Researcher: The surface this nanobody covers is a helix and the neighbouring strands of a Pcc1-like subunit of the KEOPS complex, from the TACK group. Numbering is sequential along each chain.

Target: MSGPPHEARLELKVAEKARLALFKALKPEVESKAPGCDVAMTFNGEKLIITFNARSLSRLRAVLNSYLRWIKSICEAIDVT

Starting binder: EVQLVESGGGLVQPGGSLRLSCAASGFTFDGLYPIHWVRRAPGKGEELVARIRLVDGSTYYADSVKGRFTISADISKNTAYLQMNSLRVEDTAVYYCARDNELSIGYEGSYDFDHWGQGTLVTVSS

Structure prediction before any mutation:
Amino acid sequence: MSGPPHEARLELKVAEKARLALFKALKPEVESKAPGCDVAMTFNGEKLIITFNARSLSRLRAVLNSYLRWIKSICEAIDVT
Amino acid sequence: EVQLVESGGGLVQPGGSLRLSCAASGFTFDGLYPIHWVRRAPGKGEELVARIRLVDGSTYYADSVKGRFTISADISKNTAYLQMNSLRVEDTAVYYCARDNELSIGYEGSYDFDHWGQGTLVTVSS
Repeated sequence: MSGPPHEARLELKVAEKARLALFKALKPEVESKAPGCDVAMTFNGEKLIITFNARSLSRLRAVLNSYLRWIKSICEAIDVT
Repeated sequence: EVQLVESGGGLVQPGGSLRLSCAASGFTFDGLYPIHWVRRAPGKGEELVARIRLVDGSTYYADSVKGRFTISADISKNTAYLQMNSLRVEDTAVYYCARDNELSIGYEGSYDFDHWGQGTLVTVSS
């Protein structure tokens, strides 16, 4: 079943004004212990870095895609306002 | 301009208490920037003493001060505090307030201090 851990790193440039909104929206997702994938998140200046460590490639893909959709939705909401 | 100004240091006997203040200007404590207390003793390197994140209220303390020191903040005064109780000679140091440009979720990690105060001296001696 398990092989070596599967890792991914997502780096995005985010405007300082979007930092708080993204932090608040993503915090509950990162803190939930999704089975099979550990997630950590860091903001530093205008960078948002998310790291993923998953037990399987399919789990990694699923979680990564969920975060990308979530981030897109949040950024679209910020752009409208 | 971002400024941090520490105050409240002084001479105190072992077992005594002090309360340090860190008054901020040029930014608001209420979200984006964790605030740390860092100390530097003669002949020793820097030690990260305590951190507060106002966005979620979470705190961190070095093992050497757990149970004795408490970090807090008053957003309306834009001021952070370090309450130091049961002071020991080993707590003698210059204490600095530092602003952290890094905001993380997950296990504790790195920090990136972009502004520091001038420091306030705490001397614990008989």

How do they meet?

Modeller: The binder's CDR3 pairs backbone to backbone with target Met41 and Phe43, while CDR1 and CDR2 rest on the helix around target Phe23. All structures and outcomes here are computed, with no experimental test.

Researcher: Binder Leu32 lies against target Arg19 and Leu20. Does Leu32Gln improve or worsen binding?

Modeller: It worsens predicted binding greatly, leaving no reliable pose. A polar amide probably substitutes poorly for leucine against Leu20 and the hydrocarbon stem of Arg19. The starting design remains our template, the best so far.

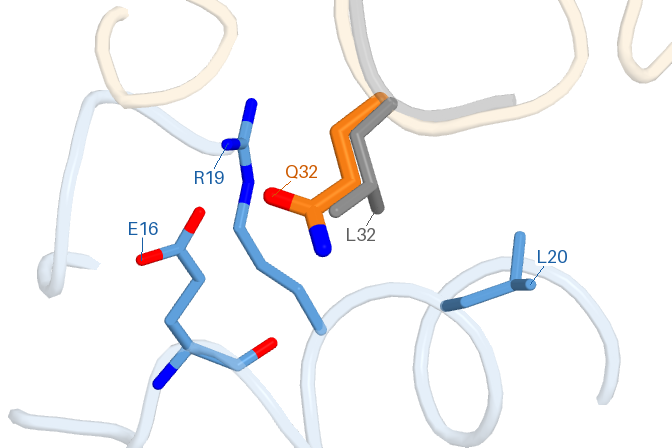
Binder Leu32Gln overlaid on the template's pose, with the old side chain gray, the new one orange, and target Glu16, Arg19 and Leu20 blue. Here and below, any dashes link polar atoms that lie close in one sampled model; a bond that most other predictions lack is treated as absent in the text.

Researcher: Binder Glu102 touches target Thr42 and hydrogen-bonds to Asn44, while binder Gly106 has no steady partner. Which binds more tightly, Glu102Thr/Gly106Asn or the template?

Modeller: The variant is predicted to, and becomes the template. Thr102 rests on target Asn44. Asn106 touches target Ala40 and hydrogen-bonds to the backbone of Val30 and Val39, though binder Ile105 loses its packing against target Met41. The new amide may help by bridging helix and strand, but neither mutation is tested alone.

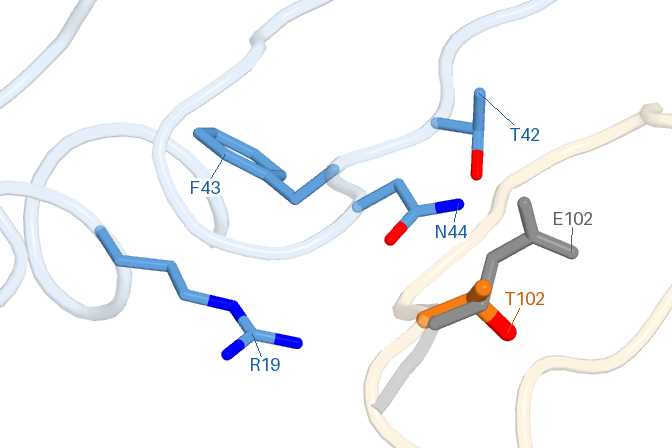
Binder Glu102Thr beside target Thr42, Phe43 and Asn44.

Researcher: Consider Val55Ile/Ser104Ile/Tyr107Leu. Val55 meets target Leu20, Phe23 and Lys24, Ser104 hydrogen-bonds to target Thr42, and Tyr107 covers target Ala40 and Thr42. Does it raise, lower or preserve binding?

Modeller: It lowers predicted binding sharply and is dropped. No trustworthy complex emerges, so the lost serine hydroxyl and extra bulk against the helix are only possible causes.

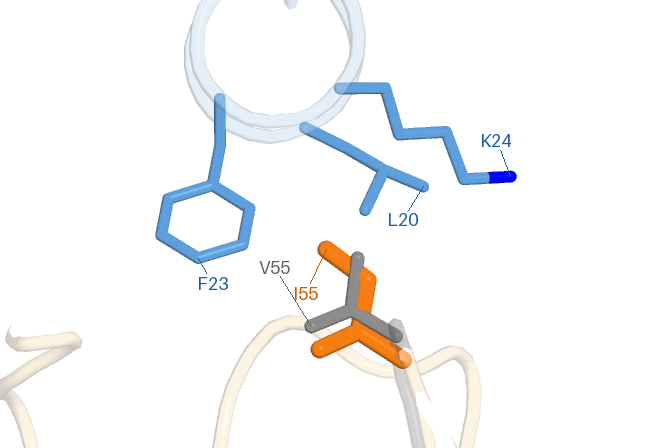
Binder Val55Ile with target Leu20, Phe23 and Lys24.

Researcher: Explain what Asp30Phe/Ser104Phe/Asn106Trp/Asp112Gln does. Asp30 and Asp112 graze target Leu20 and Asn44 respectively, while Ser104 and Asn106 make the hydrogen bonds already described.

Modeller: It severely impairs modelled binding, so the template stands. The binder cannot be placed with confidence. Large rings replacing small polar groups may crowd CDR3 against the strand.

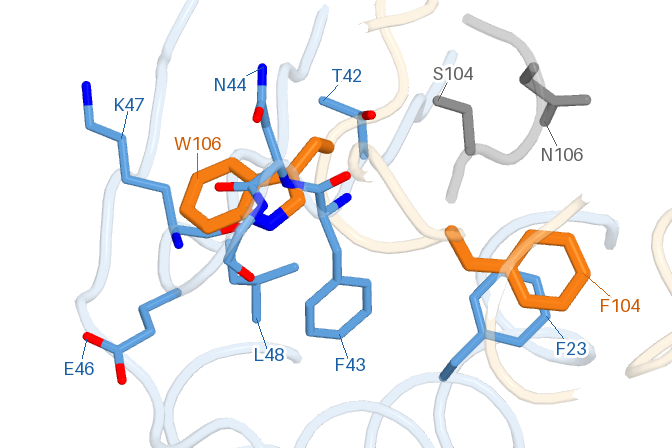
Binder Asn106Trp/Ser104Phe overlaid on the template's pose, with target Phe23, Thr42, Phe43 and Asn44.

Researcher: What's the verdict on Leu32Trp/Asn101Gly/Ser104Thr/Asn106Glu? The backbones of Leu32 and Asn101 hydrogen-bond to target Arg19, and Asn101 also pairs with target Gly45. Ser104 and Asn106 sit as before.

Modeller: Unfavourable, with far weaker predicted binding and no dependable pose, so it is discarded. Tryptophan may be too large, and glutamate cannot donate hydrogen bonds as asparagine does, but the effects are entangled.

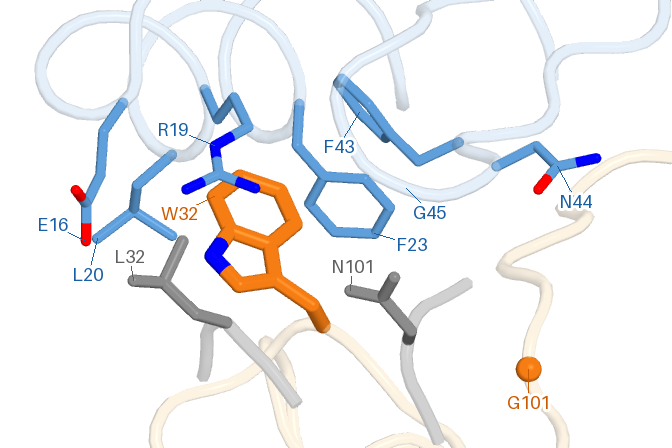
Binder Leu32Trp/Asn101Gly near target Arg19, Leu20 and Gly45.

Researcher: Thr102 leans on target Asn44. Would Thr102Val compromise the binder's hold?

Modeller: Yes, the predicted hold weakens, and threonine stays. Valine only skims target Thr42, Phe43 and Asn44. Binder Leu32 gains contact with target Phe43 but loses its hydrogen bond to Arg19. Since valine and threonine have similar shapes, the hydroxyl probably suits this polar spot.

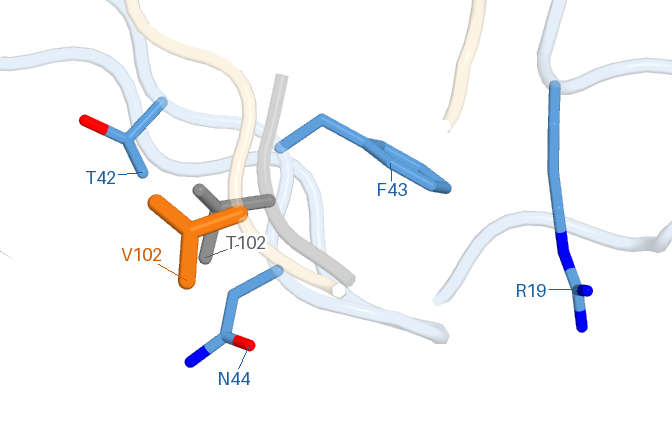
Binder Thr102Val beside target Thr42, Phe43 and Asn44.

Researcher: Does Leu103Val/Asn106Gly/Tyr107Glu improve or worsen binding? Leu103 touches target Phe23 and pairs with the Phe43 backbone, Asn106 bridges helix and strand, and Tyr107 covers target Ala40 and Thr42.

Modeller: Neither; the prediction looks neutral, and the template is unchanged. Val103 keeps both contacts, while Gly106 and Glu107 merely brush the strand. New contacts may compensate: binder Leu32, Tyr33 and Ile105 engage target Phe23, Arg19 and Met41 respectively. The Asn106 bridge therefore seems dispensable in this combination.

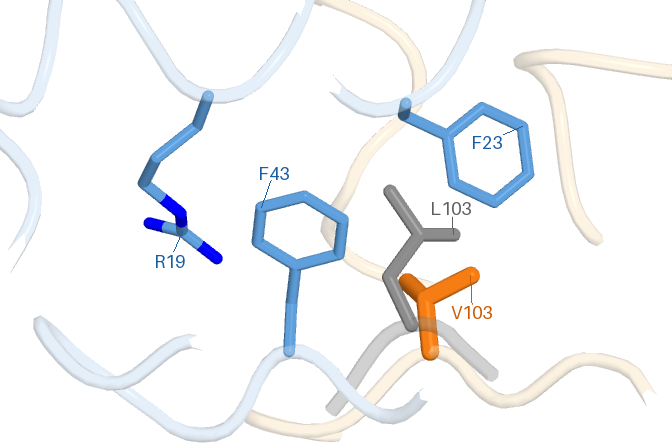
Binder Leu103Val with target Arg19, Phe23 and Phe43.

Researcher: Compare Leu54Pro/Leu103Thr/Tyr107Glu with the template. Leu54 has no lasting target contact, and Leu103 and Tyr107 sit as just described. Which binds more tightly?

Modeller: The variant, by prediction, and all three mutations carry forward. Thr103 keeps leucine's contacts, Glu107 only grazes the strands, and Pro54 has no steady partner. Binder Leu32 shifts from target Leu20 to Phe23 and Phe43, losing its hydrogen bond to Arg19. Binder Arg53 also reaches Phe23, while binder Val55 leaves target Lys24. Closer gathering around Phe23 may explain the gain.

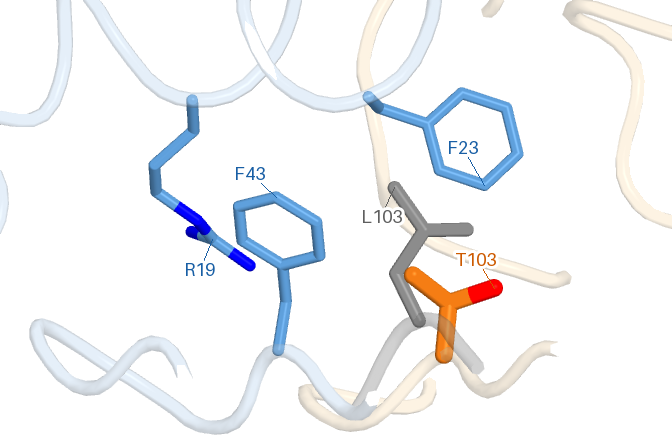
Binder Leu103Thr with target Arg19, Phe23 and Phe43.

Researcher: Consider Phe29Leu/Gly31Asp/Val55Ala/Ser104Arg. Phe29 and Gly31 lack steady contacts, Val55 touches target Phe23, and Ser104 hydrogen-bonds to target Thr42. Is binding raised, lowered or preserved?

Modeller: Raised in the prediction, making this the template. Ala55 still meets Phe23, and Arg104 lies on Thr42 without the hydrogen bond. Leu29 has no steady contact, Asp31 sits near the like-charged target Glu16, and binder Thr102 loses a hydrogen bond to target Asn44. None of that explains the gain. It may be indirect: binder Leu32 regains its bond to target Arg19, and binder Tyr33 and Asp56 settle against Arg19 and Phe23 respectively.

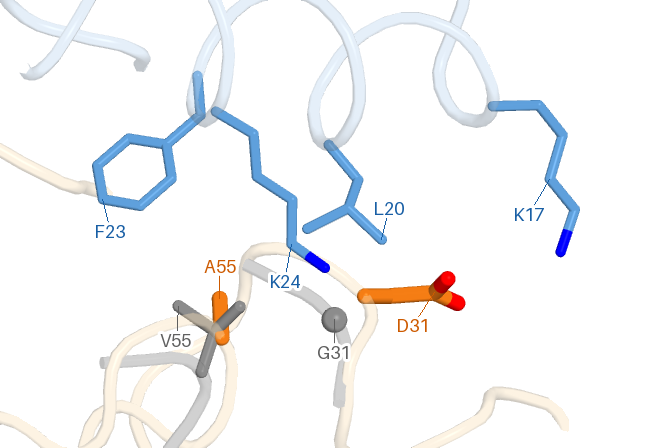
Binder Val55Ala/Gly31Asp near target Lys17, Leu20, Phe23 and Lys24.

Researcher: What does Leu32Ile/Arg104Leu/Asn106Leu do to binding? Leu32 nestles among target Arg19, Phe23 and Phe43, Arg104 lies on target Thr42, and Asn106 bonds to the target backbone.

Modeller: It is expected to impair binding badly and is not kept. There is no credible pose to inspect, but leucine cannot reproduce the amide's hydrogen bonds, and isoleucine's earlier branching may fit position 32 poorly.

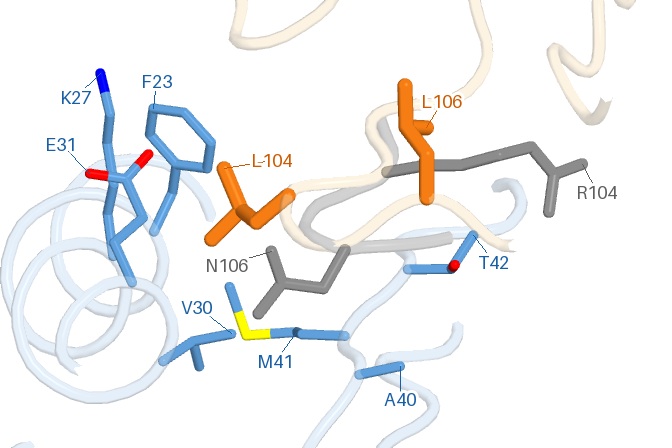
Binder Asn106Leu/Arg104Leu with target Val30, Ala40, Met41 and Thr42.

Researcher: Asp56 touches target Phe23 and forms a salt bridge with Lys27, and Thr102 meets target Asn44. What's the verdict on Asp56Thr/Thr102Ile?

Modeller: Unfavourable: computed binding is far weaker, the placement is uncertain, and the template stays. Removing the charge opposite Lys27 and the hydroxyl beside Asn44 could both contribute.

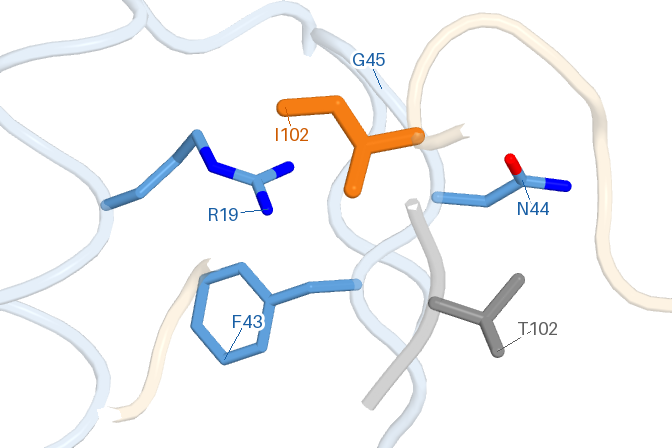
Binder Thr102Ile overlaid on the template's pose, near target Phe43, Asn44 and Gly45.

Researcher: Would Arg99Lys/Arg104Phe/Asn106Ile compromise the hold? Arg99 has no regular target partner, Arg104 meets target Thr42, and Asn106 links target Val30 and Val39.

Modeller: Yes, the predicted hold is far weaker, and the variant is set aside. No convincing complex forms. Hydrophobic replacements at 104 and 106 again look unsuitable, though their separate costs are unknown.

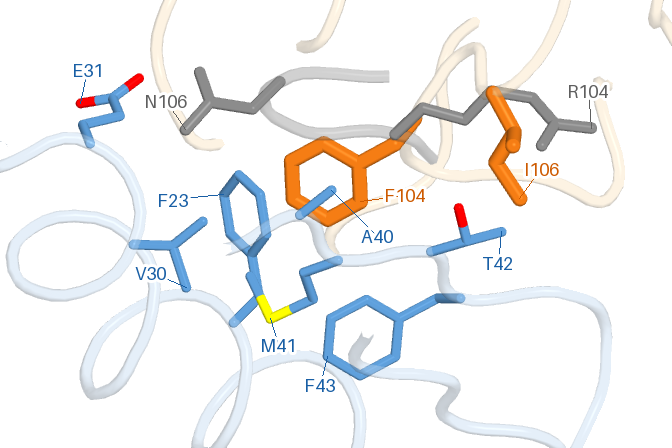
Binder Asn106Ile/Arg104Phe overlaid on the template's pose, with target Val30, Ala40 and Thr42.

Researcher: Asp31 is near target Glu16, and Ile105 sits among target Phe23, Lys27, Val30, Glu31 and Met41. Does Asp31Ser/Ile105Leu improve or worsen binding?

Modeller: It worsens modelled binding, so neither mutation stays. Ser31 brushes target Leu20. Leu105 keeps the backbone pairing with Met41 but loses Glu31, and target Arg19 loses its hydrogen bond to binder Leu32 and its packing with Tyr33. Isoleucine may fill the groove better, or the CDR1 change may be responsible.

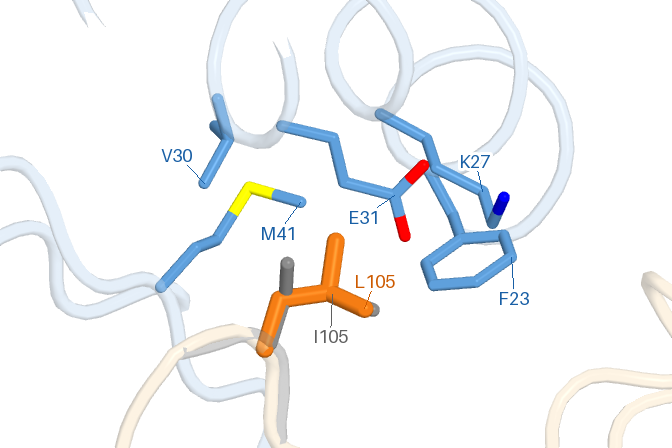
Binder Ile105Leu among target Phe23, Lys27, Val30, Glu31 and Met41.

Researcher: Thr103 touches target Phe23 and pairs with Phe43. Which binds more tightly, Thr103Ser or the template?

Modeller: The template, by a wide predicted margin. Serine keeps the backbone pairing but no longer packs against Phe23. Binder Asp31 gains a salt bridge to target Arg19 as binder Leu32 loses its hydrogen bond there. Leucine, valine and threonine all reach Phe23, so the missing methyl group is the likely cause.

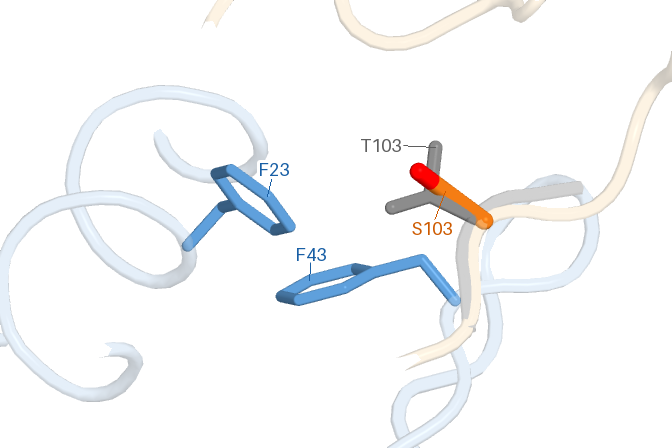
Binder Thr103Ser with target Phe23 and Phe43.

Researcher: Consider Thr102Glu/Thr103Val/Glu107Tyr. The threonines meet target Asn44 and Phe23 respectively, and Glu107 now touches target Ala40 and hydrogen-bonds to Thr42. Does binding rise, fall or hold?

Modeller: It falls steeply in the prediction, with no clear pose, and the template remains. Each residue appears in an earlier design that docks, so their effects probably depend on their neighbours. The contacts offer no firm explanation.

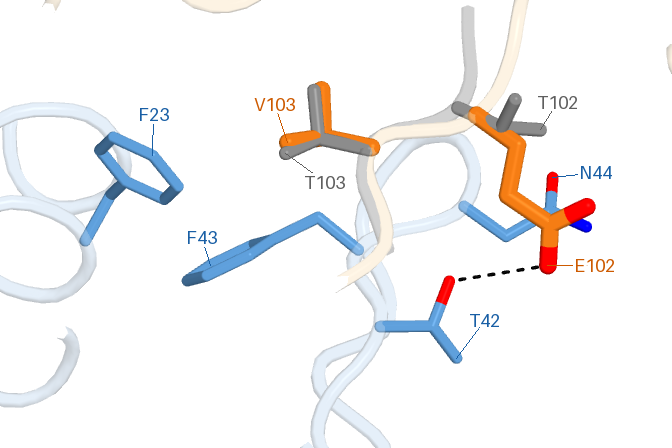
Binder Thr103Val/Thr102Glu beside target Phe23, Thr42, Phe43 and Asn44.

Researcher: Explain what Leu32Trp/Arg53Ile/Ala55Gln/Asp56Trp does. All four original residues touch target Phe23, and Asp56 also pairs with target Lys27.

Modeller: It greatly impairs predicted binding and is rejected. The docking is unreliable, but the tryptophans plausibly overfill the space around Phe23, and the charge needed for the salt bridge is gone.

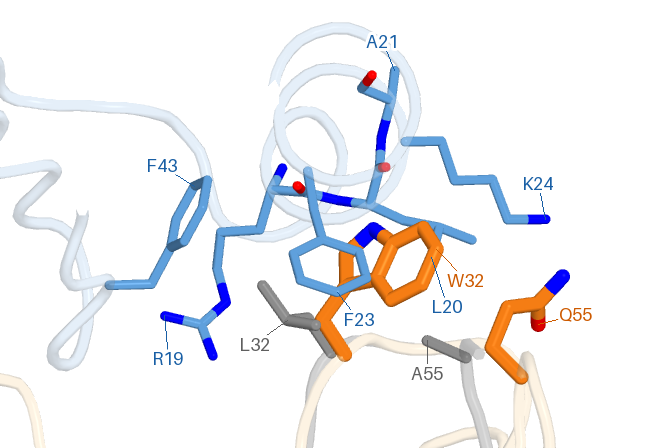
Binder Leu32Trp/Ala55Gln overlaid on the template's pose, with target Arg19, Leu20, Phe23 and Phe43.

Researcher: Asp112 only grazes target Asn44. Would Asp112Asn compromise the hold?

Modeller: Unlikely; the hold is predicted to tighten, and the mutation is kept. Asn112 still only grazes Asn44. Binder Asn101 trades a hydrogen bond to target Gly45 for packing, and binder Asp31 is no longer close to target Glu16. The benefit may be indirect, since the local contact does not explain it.

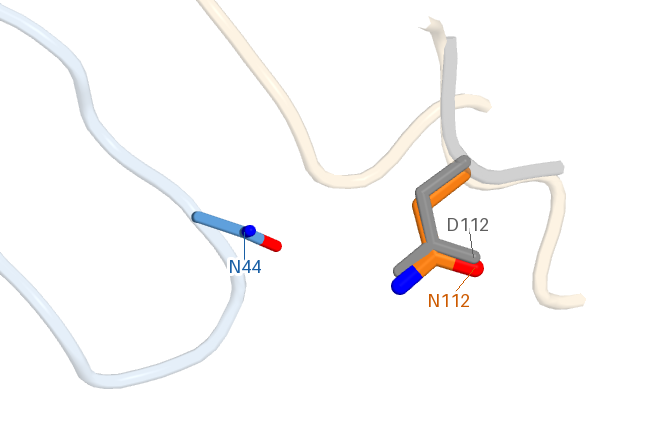
Binder Asp112Asn beside target Asn44.

Researcher: Which design is best overall?

Modeller: The one carrying Phe29Leu/Gly31Asp/Leu54Pro/Val55Ala/Glu102Thr/Leu103Thr/Ser104Arg/Gly106Asn/Tyr107Glu/Asp112Asn. It has a confidently modelled interface and far better predicted binding than the start.

Its sequence: EVQLVESGGGLVQPGGSLRLSCAASGFTLDDLYPIHWVRRAPGKGEELVARIRPADGSTYYADSVKGRFTISADISKNTAYLQMNSLRVEDTAVYYCARDNTTRINEEGSYNFDHWGQGTLVTVSS

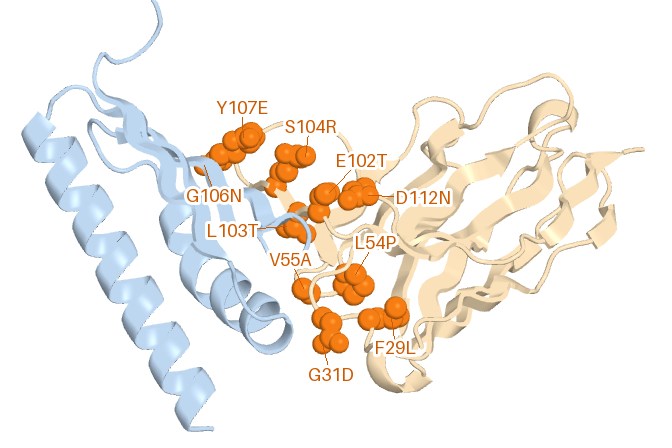
The whole final complex, with the target pale blue, the binder pale orange, and side chains that differ from the start as orange spheres.

Researcher: What does this target want from a binder?

Modeller: The predictions favour a CDR3 whose backbone pairs with target Gly45, Phe43 and Met41 through binder positions 101, 103 and 105. Along that loop they prefer a small polar threonine at 102, enough side chain at 103 to reach target Phe23, and probably isoleucine at 105. Asparagine at 106 adds hydrogen bonds to the target backbone, although glycine can be tolerated, and neutral asparagine beats aspartate at 112.

Around target Phe23, they favour binder Leu32, Arg53, a small residue at 55, and Asp56 facing target Lys27. The clearest things to avoid are glutamine at 32, valine at 102 and serine at 103. Tryptophan at 32 and large hydrophobic residues at 104 or 106 also look unfavourable, though that evidence comes only from combined mutations.